Client: My target is RsmD, a 16S rRNA methyltransferase from Eubacteriales, and my starting design is a 91-residue minibinder.

Target sequence: MSGLRIIAGTSRGRRLKSPKGMSTRPTSDRVREALFNILSAQVPESSFLDLFSGTGAVAIEALSRGAARAVLVEKDRSSAAVIISNIKLCGLSECAEVLNLDAAKAIKLLGERKENFDLIFIDPPYKKGFEVPSLEKIQGNGLLNVGGIVVVESNKCDLPPERVGQLMVYRRERYGDTALTFYRHDI

Starting design: EDYPPTVELYDVNGNRLRFIVYFPDDGSVVEISVDEFDPDEVVVVEVRDKETGEDYVLAIQYDEETDEFLVVLMDEDGNYRVFYQRPREER

Where do they meet?

Consultant: Mainly along a target helix, from R77 to L89, and a neighbouring stretch rich in positive charge, with R14 and R15 on a strand and K17 to K20 in a loop. The binder lays its strands against this surface. All structures and outcomes here are computed, with no experiment to confirm them. Each trial is compared with the best design so far, the reference.

Client: What do D63→H and E65→D do to the starting design?

Consultant: The pair scores below the reference. Binder H63 rests against target L89 as D63 does, and the shorter D65 keeps the salt bridge to target R14. The contacts don't explain the drop, though removing an acid near a basic surface may contribute.

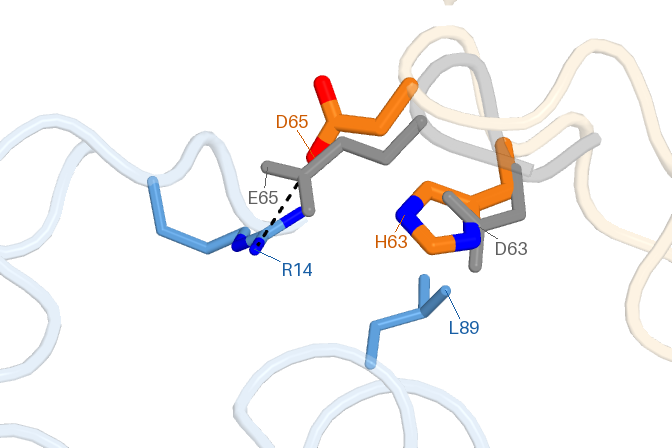
D63→H and E65→D beside target R14 and L89, with old side chains gray, new ones orange and target residues blue. Here and below, any dashes link polar atoms that lie close in one sampled model; a bond that most other predictions lack is treated as absent in the text.

Client: And V44→H with E76→Q?

Consultant: Together they are expected to reduce affinity. On strand 4, H44 retains valine's contacts with target P19 and S78 and adds a hydrogen bond to the K20 backbone. Binder position 76 only grazes target R77 either way, but the backbone hydrogen bond from binder D55 to R77 disappears. A new bond in one place may not offset a loss in another.

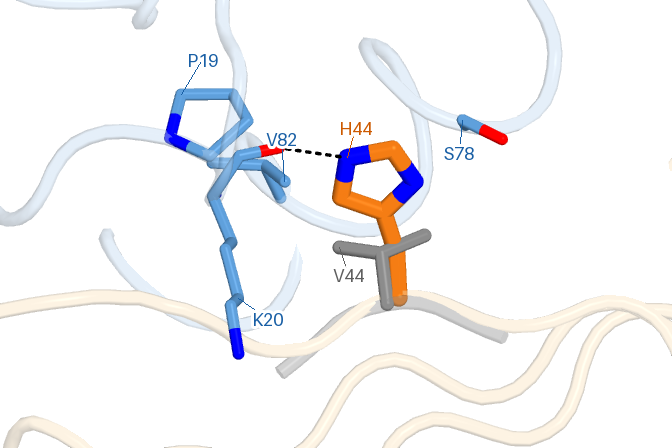
V44→H with target P19, K20, S78 and V82.

Client: What about E41→Y and Y62→Q?

Consultant: This variant scores above the reference and replaces it, so both substitutions carry forward. In its loop, Y41 lies against target K20 as glutamate does, and also reaches S2. On strand 5, position 62 keeps its backbone hydrogen bond to target K17. Nearby, binder E64 gains salt bridges to target R15 and K17 and leans against K17. Better charge pairing may be the benefit, but neither substitution can take sole credit.

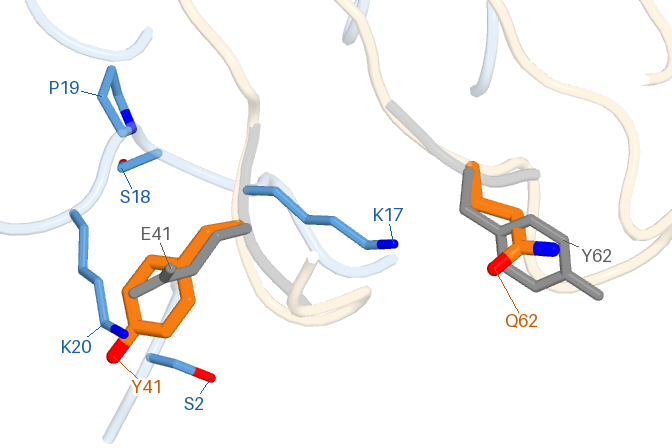
E41→Y and Y62→Q with target S2, K17, S18, P19 and K20.

Client: How do Q61→I and L70→I fare?

Consultant: They score far below the reference. Binder Q61, on strand 5, touches target K17, S85 and L89 and hydrogen bonds to S85 and N86. Isoleucine cannot make those side-chain bonds, and it loses L89 too. On strand 6, I70 keeps target K88 and L89 but lets go of S85, while binder E64 stops leaning on K17. This trial cannot apportion the cost.

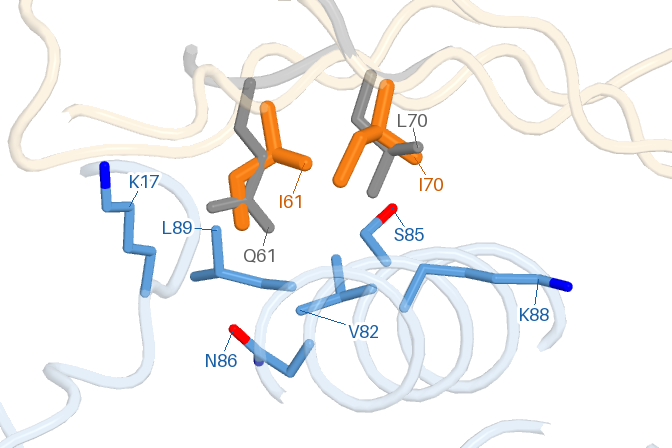
Q61→I and L70→I with target K17, V82, S85, N86, K88 and L89.

Client: And Q61→I alone?

Consultant: It is expected to reduce affinity sharply. I61 touches target K17 and L89, but the hydrogen bonds to S85 and N86 are gone, as is binder Y41's contact with S2. This substitution suffices for a large loss, probably because a hydrocarbon leaves the target's serine and asparagine without their polar partner.

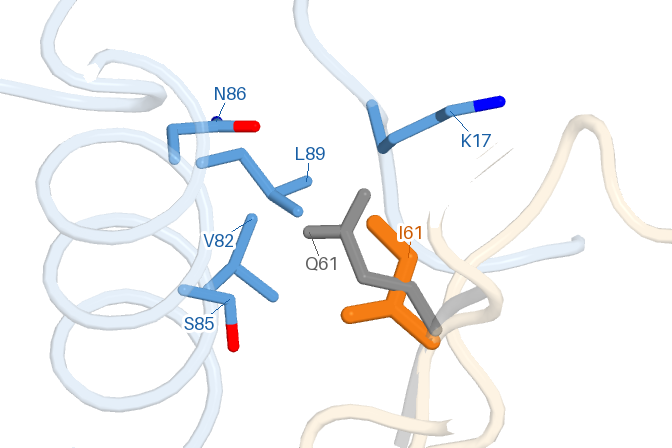
Q61→I with target K17, V82, S85, N86 and L89.

Client: What if L9→I accompanies Q61→I?

Consultant: That also scores far below the reference. Binder position 9, on strand 1, has no lasting target contact with either side chain. I61 again lacks glutamine's hydrogen bonds. Binder Y41 also loses target S2, Q62 its backbone bond to K17, and E64 its packing on K17. There is no sign that L9→I compensates.

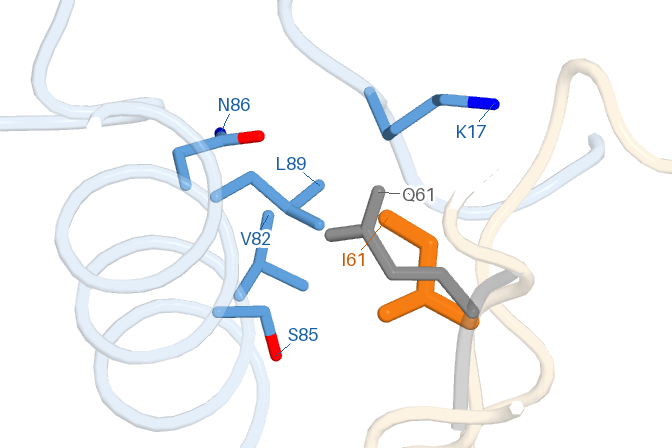
Q61→I with target K17, V82, S85, N86 and L89.

Client: What happens with A59→Y and Q61→S?

Consultant: A large reduction in affinity is expected. The variant cannot be placed reliably on the target, so its contacts are unknown. In the reference, binder A59 on strand 5 sits against target A81. Tyrosine might crowd that spot, and serine, although polar, may be too short to do Q61's job.

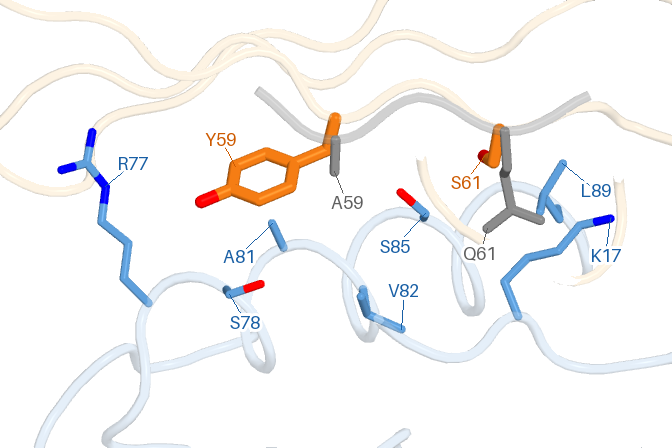
A59→Y and Q61→S with target K17, R77, S78, A81, V82, S85 and L89.

Client: How about Y41→D?

Consultant: It scores below the reference. D41 stays against target K20 and forms a salt bridge with it, but loses tyrosine's contact with S2. Next door, binder V42 loses its backbone hydrogen bond to target S18 and its contact with target V82. The new charge pair seems to come at the expense of the neighbouring strand's fit.

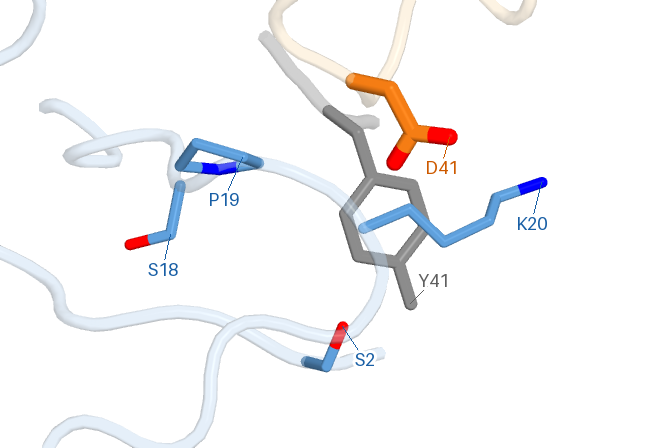
Y41→D with target S2, S18, P19 and K20.

Client: And Y41→Q with V72→W?

Consultant: The result falls far below the reference, with no dependable model of how it docks. In the reference, Y41 touches target S2 and K20, and binder V72 on strand 6 nestles against A81, I84 and S85 of the target helix. Tryptophan may be too large there, but losing the tyrosine could matter as well.

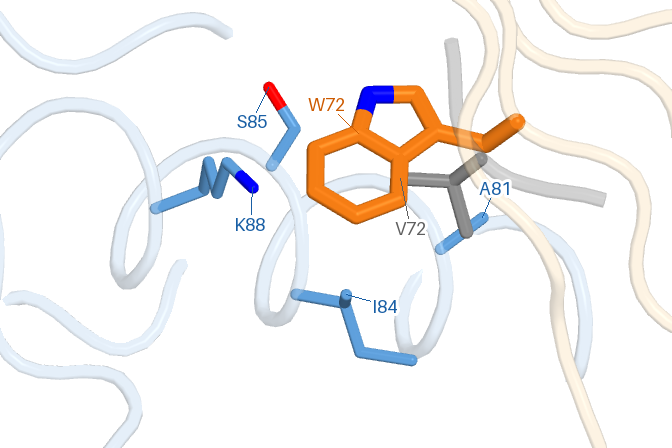
V72→W with target A81, I84, S85 and K88.

Client: What comes of E65→Q and L70→F?

Consultant: They are expected to reduce affinity greatly. Binder Q65 still touches target R14, but a neutral hydrogen bond replaces the salt bridge. F70 keeps target K88 and L89 while losing S85, and binder Q61 loses L89. The missing charge, an awkward fit for the ring, or both could be responsible.

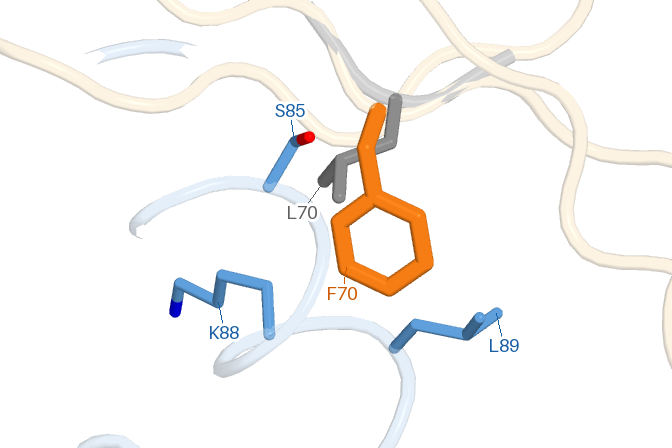
L70→F with target S85, K88 and L89.

Client: What does V42→T do?

Consultant: It scores below the reference. On strand 4, T42 preserves the backbone-to-backbone hydrogen bond with target S18 and the contact with target V82, but no longer packs against K17 and S18. Threonine has nearly valine's shape, with a hydroxyl replacing a methyl, so this spot appears to prefer a nonpolar surface.

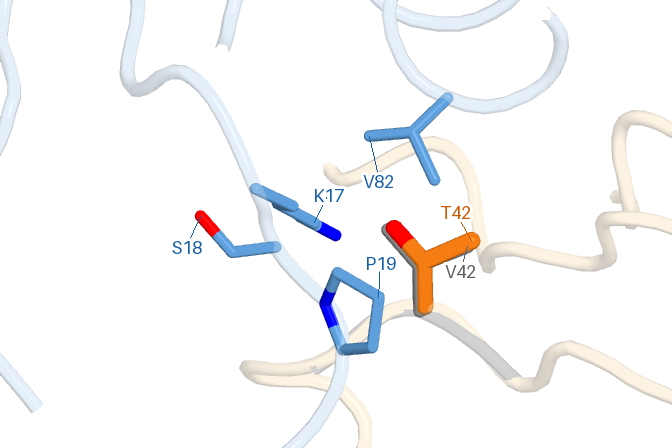
V42→T with target K17, S18, P19 and V82.

Client: And A59→L with E76→R?

Consultant: These are expected to reduce affinity. L59 reaches beyond target A81 to V82 and S85. Meanwhile binder V42 trades target V82 for P19, and binder Q61 loses its packing on S85. Position 76 still only brushes target R77, though it now carries the same charge. Leucine may be displacing its neighbours, but the charge reversal could also contribute.

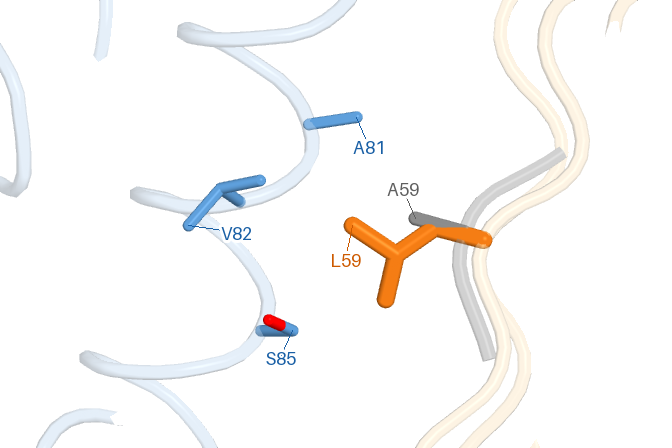
A59→L with target A81, V82 and S85.

Client: What about A59→I by itself?

Consultant: It too scores below the reference. I59 adds target V82 to alanine's contact with A81, and binder M74 picks up A81. However, binder V42 loses target V82, V44 loses S78, and Q61 loses its packing on S85. As with leucine, the extra bulk seems to take room that other binder residues use.

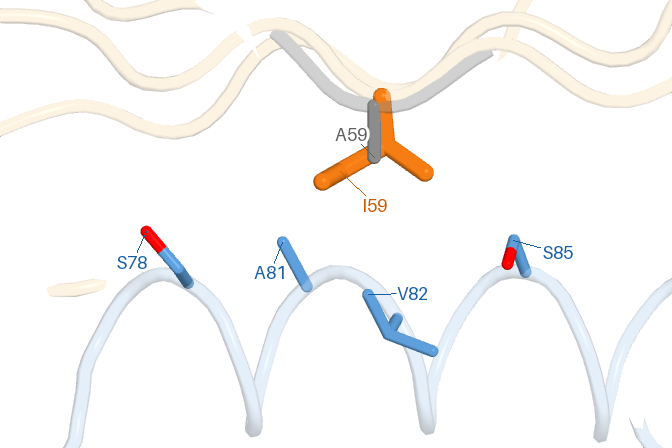
A59→I with target S78, A81, V82 and S85.

Client: How do Q61→V and E64→L turn out?

Consultant: They score far below the reference, and the docking is too uncertain to read contacts from. Valine cannot supply Q61's hydrogen bonds to target S85 and N86, nor leucine E64's salt bridges to R15 and K17. Removing polar partners from both patches is a plausible cause.

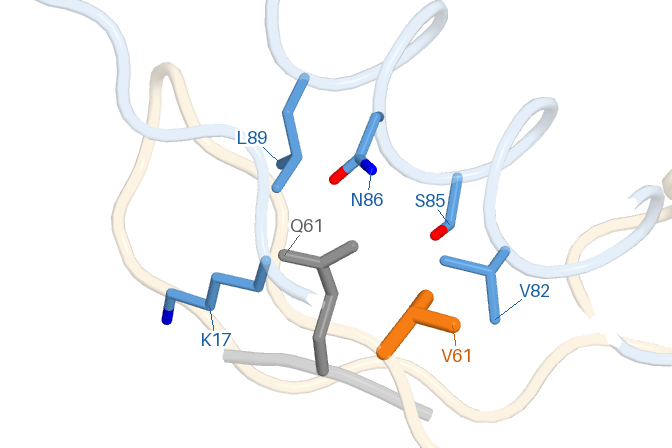
Q61→V, with the variant laid onto the earlier design's pose, beside target K17, V82, S85, N86 and L89.

Client: And D55→S combined with A59→I?

Consultant: The combination is expected to reduce affinity. On strand 5, S55 keeps the backbone hydrogen bond to target R77 and adds another hydrogen bond to it. I59 again touches target A81 and V82, and binder M74 gains A81, while V42 loses target V82 and V44 loses S78. The same crowding appears to persist despite the serine's new bond.

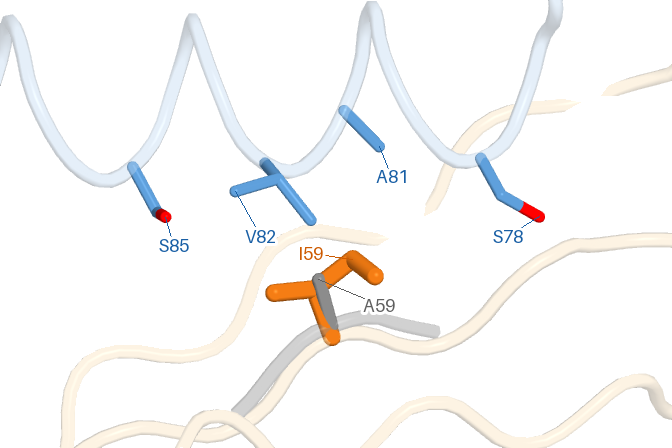
A59→I with target S78, A81, V82 and S85.

Client: What does L70→I do alone?

Consultant: It is expected to enhance affinity, and it carries forward in the new reference. I70 touches target S85, K88 and L89 just as leucine does, while binder Q61 loses L89 and E64 loses its packing on K17. These contacts don't explain the gain, though isoleucine's branching near the backbone generally suits a strand. The earlier loss with both Q61→I and L70→I therefore probably comes from position 61.

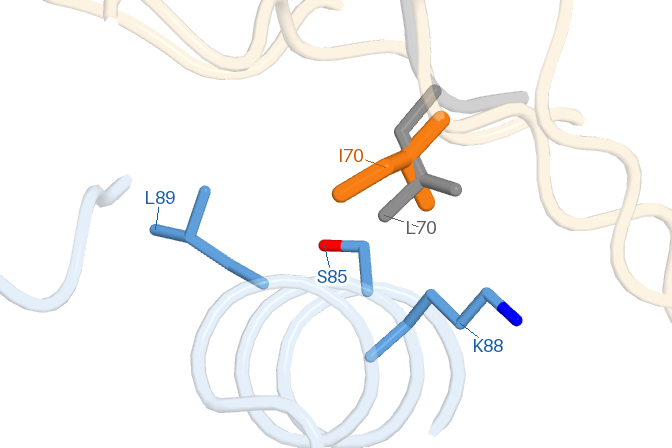
L70→I with target S85, K88 and L89.

Client: And D2→H?

Consultant: It scores about level with the reference, which stays unchanged. This loop position near the binder's N-terminus makes no sustained target contact with either side chain, so little effect is unsurprising.

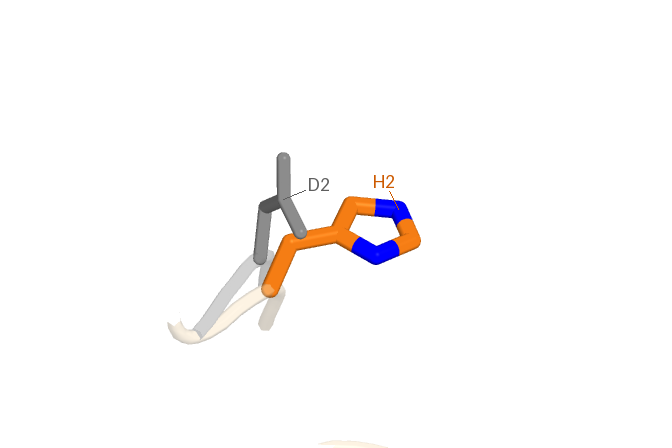
D2→H, with no target residue close enough to be drawn.

Client: What about P39→N and D63→E?

Consultant: They score far below the reference. Binder N39 keeps proline's backbone hydrogen bond to target K17. In the current reference, binder D63 touches target L89 and forms a salt bridge with R14, and E63 does both. However, binder E64 loses its salt bridge to K17. A looser loop without proline, or a longer acid beside E64, might disturb that pairing, but the contacts hardly account for so large a drop.

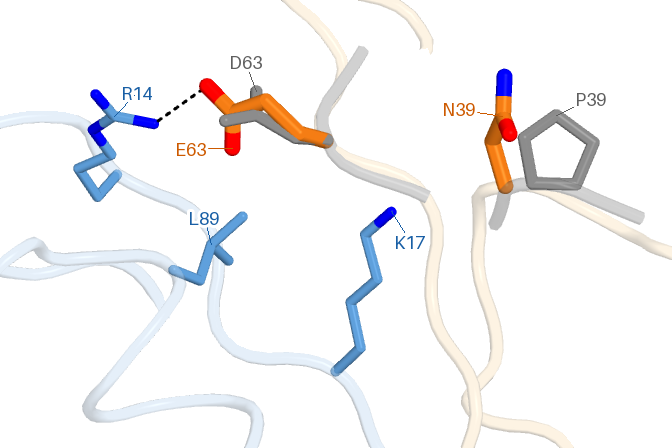
P39→N and D63→E with target R14, K17 and L89.

Client: Which design is best overall?

Consultant: The one carrying E41→Y, Y62→Q and L70→I. It scores far above the starting design, and its interface is predicted with confidence.

Final design: EDYPPTVELYDVNGNRLRFIVYFPDDGSVVEISVDEFDPDYVVVVEVRDKETGEDYVLAIQQDEETDEFIVVLMDEDGNYRVFYQRPREER

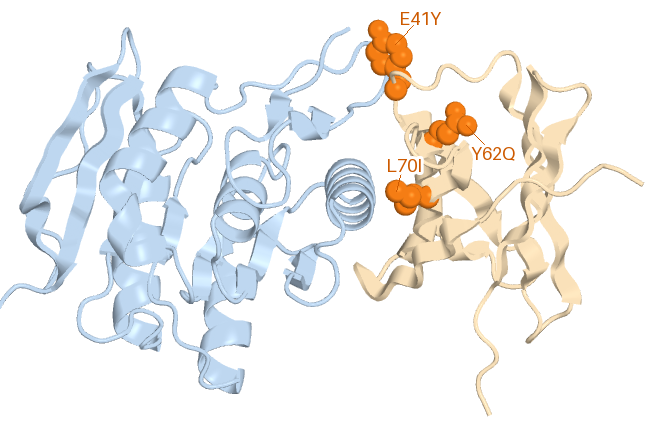
The whole final complex, with the target pale blue, the binder pale orange and side chains that differ from the start as orange spheres.

Client: So what does this target want from a binder?

Consultant: Most clearly, the predictions favor glutamine at binder position 61, hydrogen bonding to target S85 and N86. Every variant without it scores far lower.

Around it, they favor compact nonpolar side chains: binder V42 against target K17, S18 and V82, A59 against A81, I70 against S85, K88 and L89, and, less certainly, V72 against A81, I84 and S85. Backbone hydrogen bonds tie binder positions 39, 42 and 62 to the target's K17–S18 loop, and 55 and 75 to R77.

The target's R14, R15 and K17 are met by acids at binder positions 40, 63, 64 and 65, although none is tested alone. At position 41, tyrosine against target K20 is favored over aspartate, and its benefit over glutamate is seen only together with Q62.

The predictions argue against a hydrocarbon at 61, extra bulk at 59 and a hydroxyl at 42. Large rings at 70 or 72 and changes to P39 also call for caution, though that evidence comes from paired substitutions. An added contact is no sure gain here, especially when neighbouring residues give up theirs.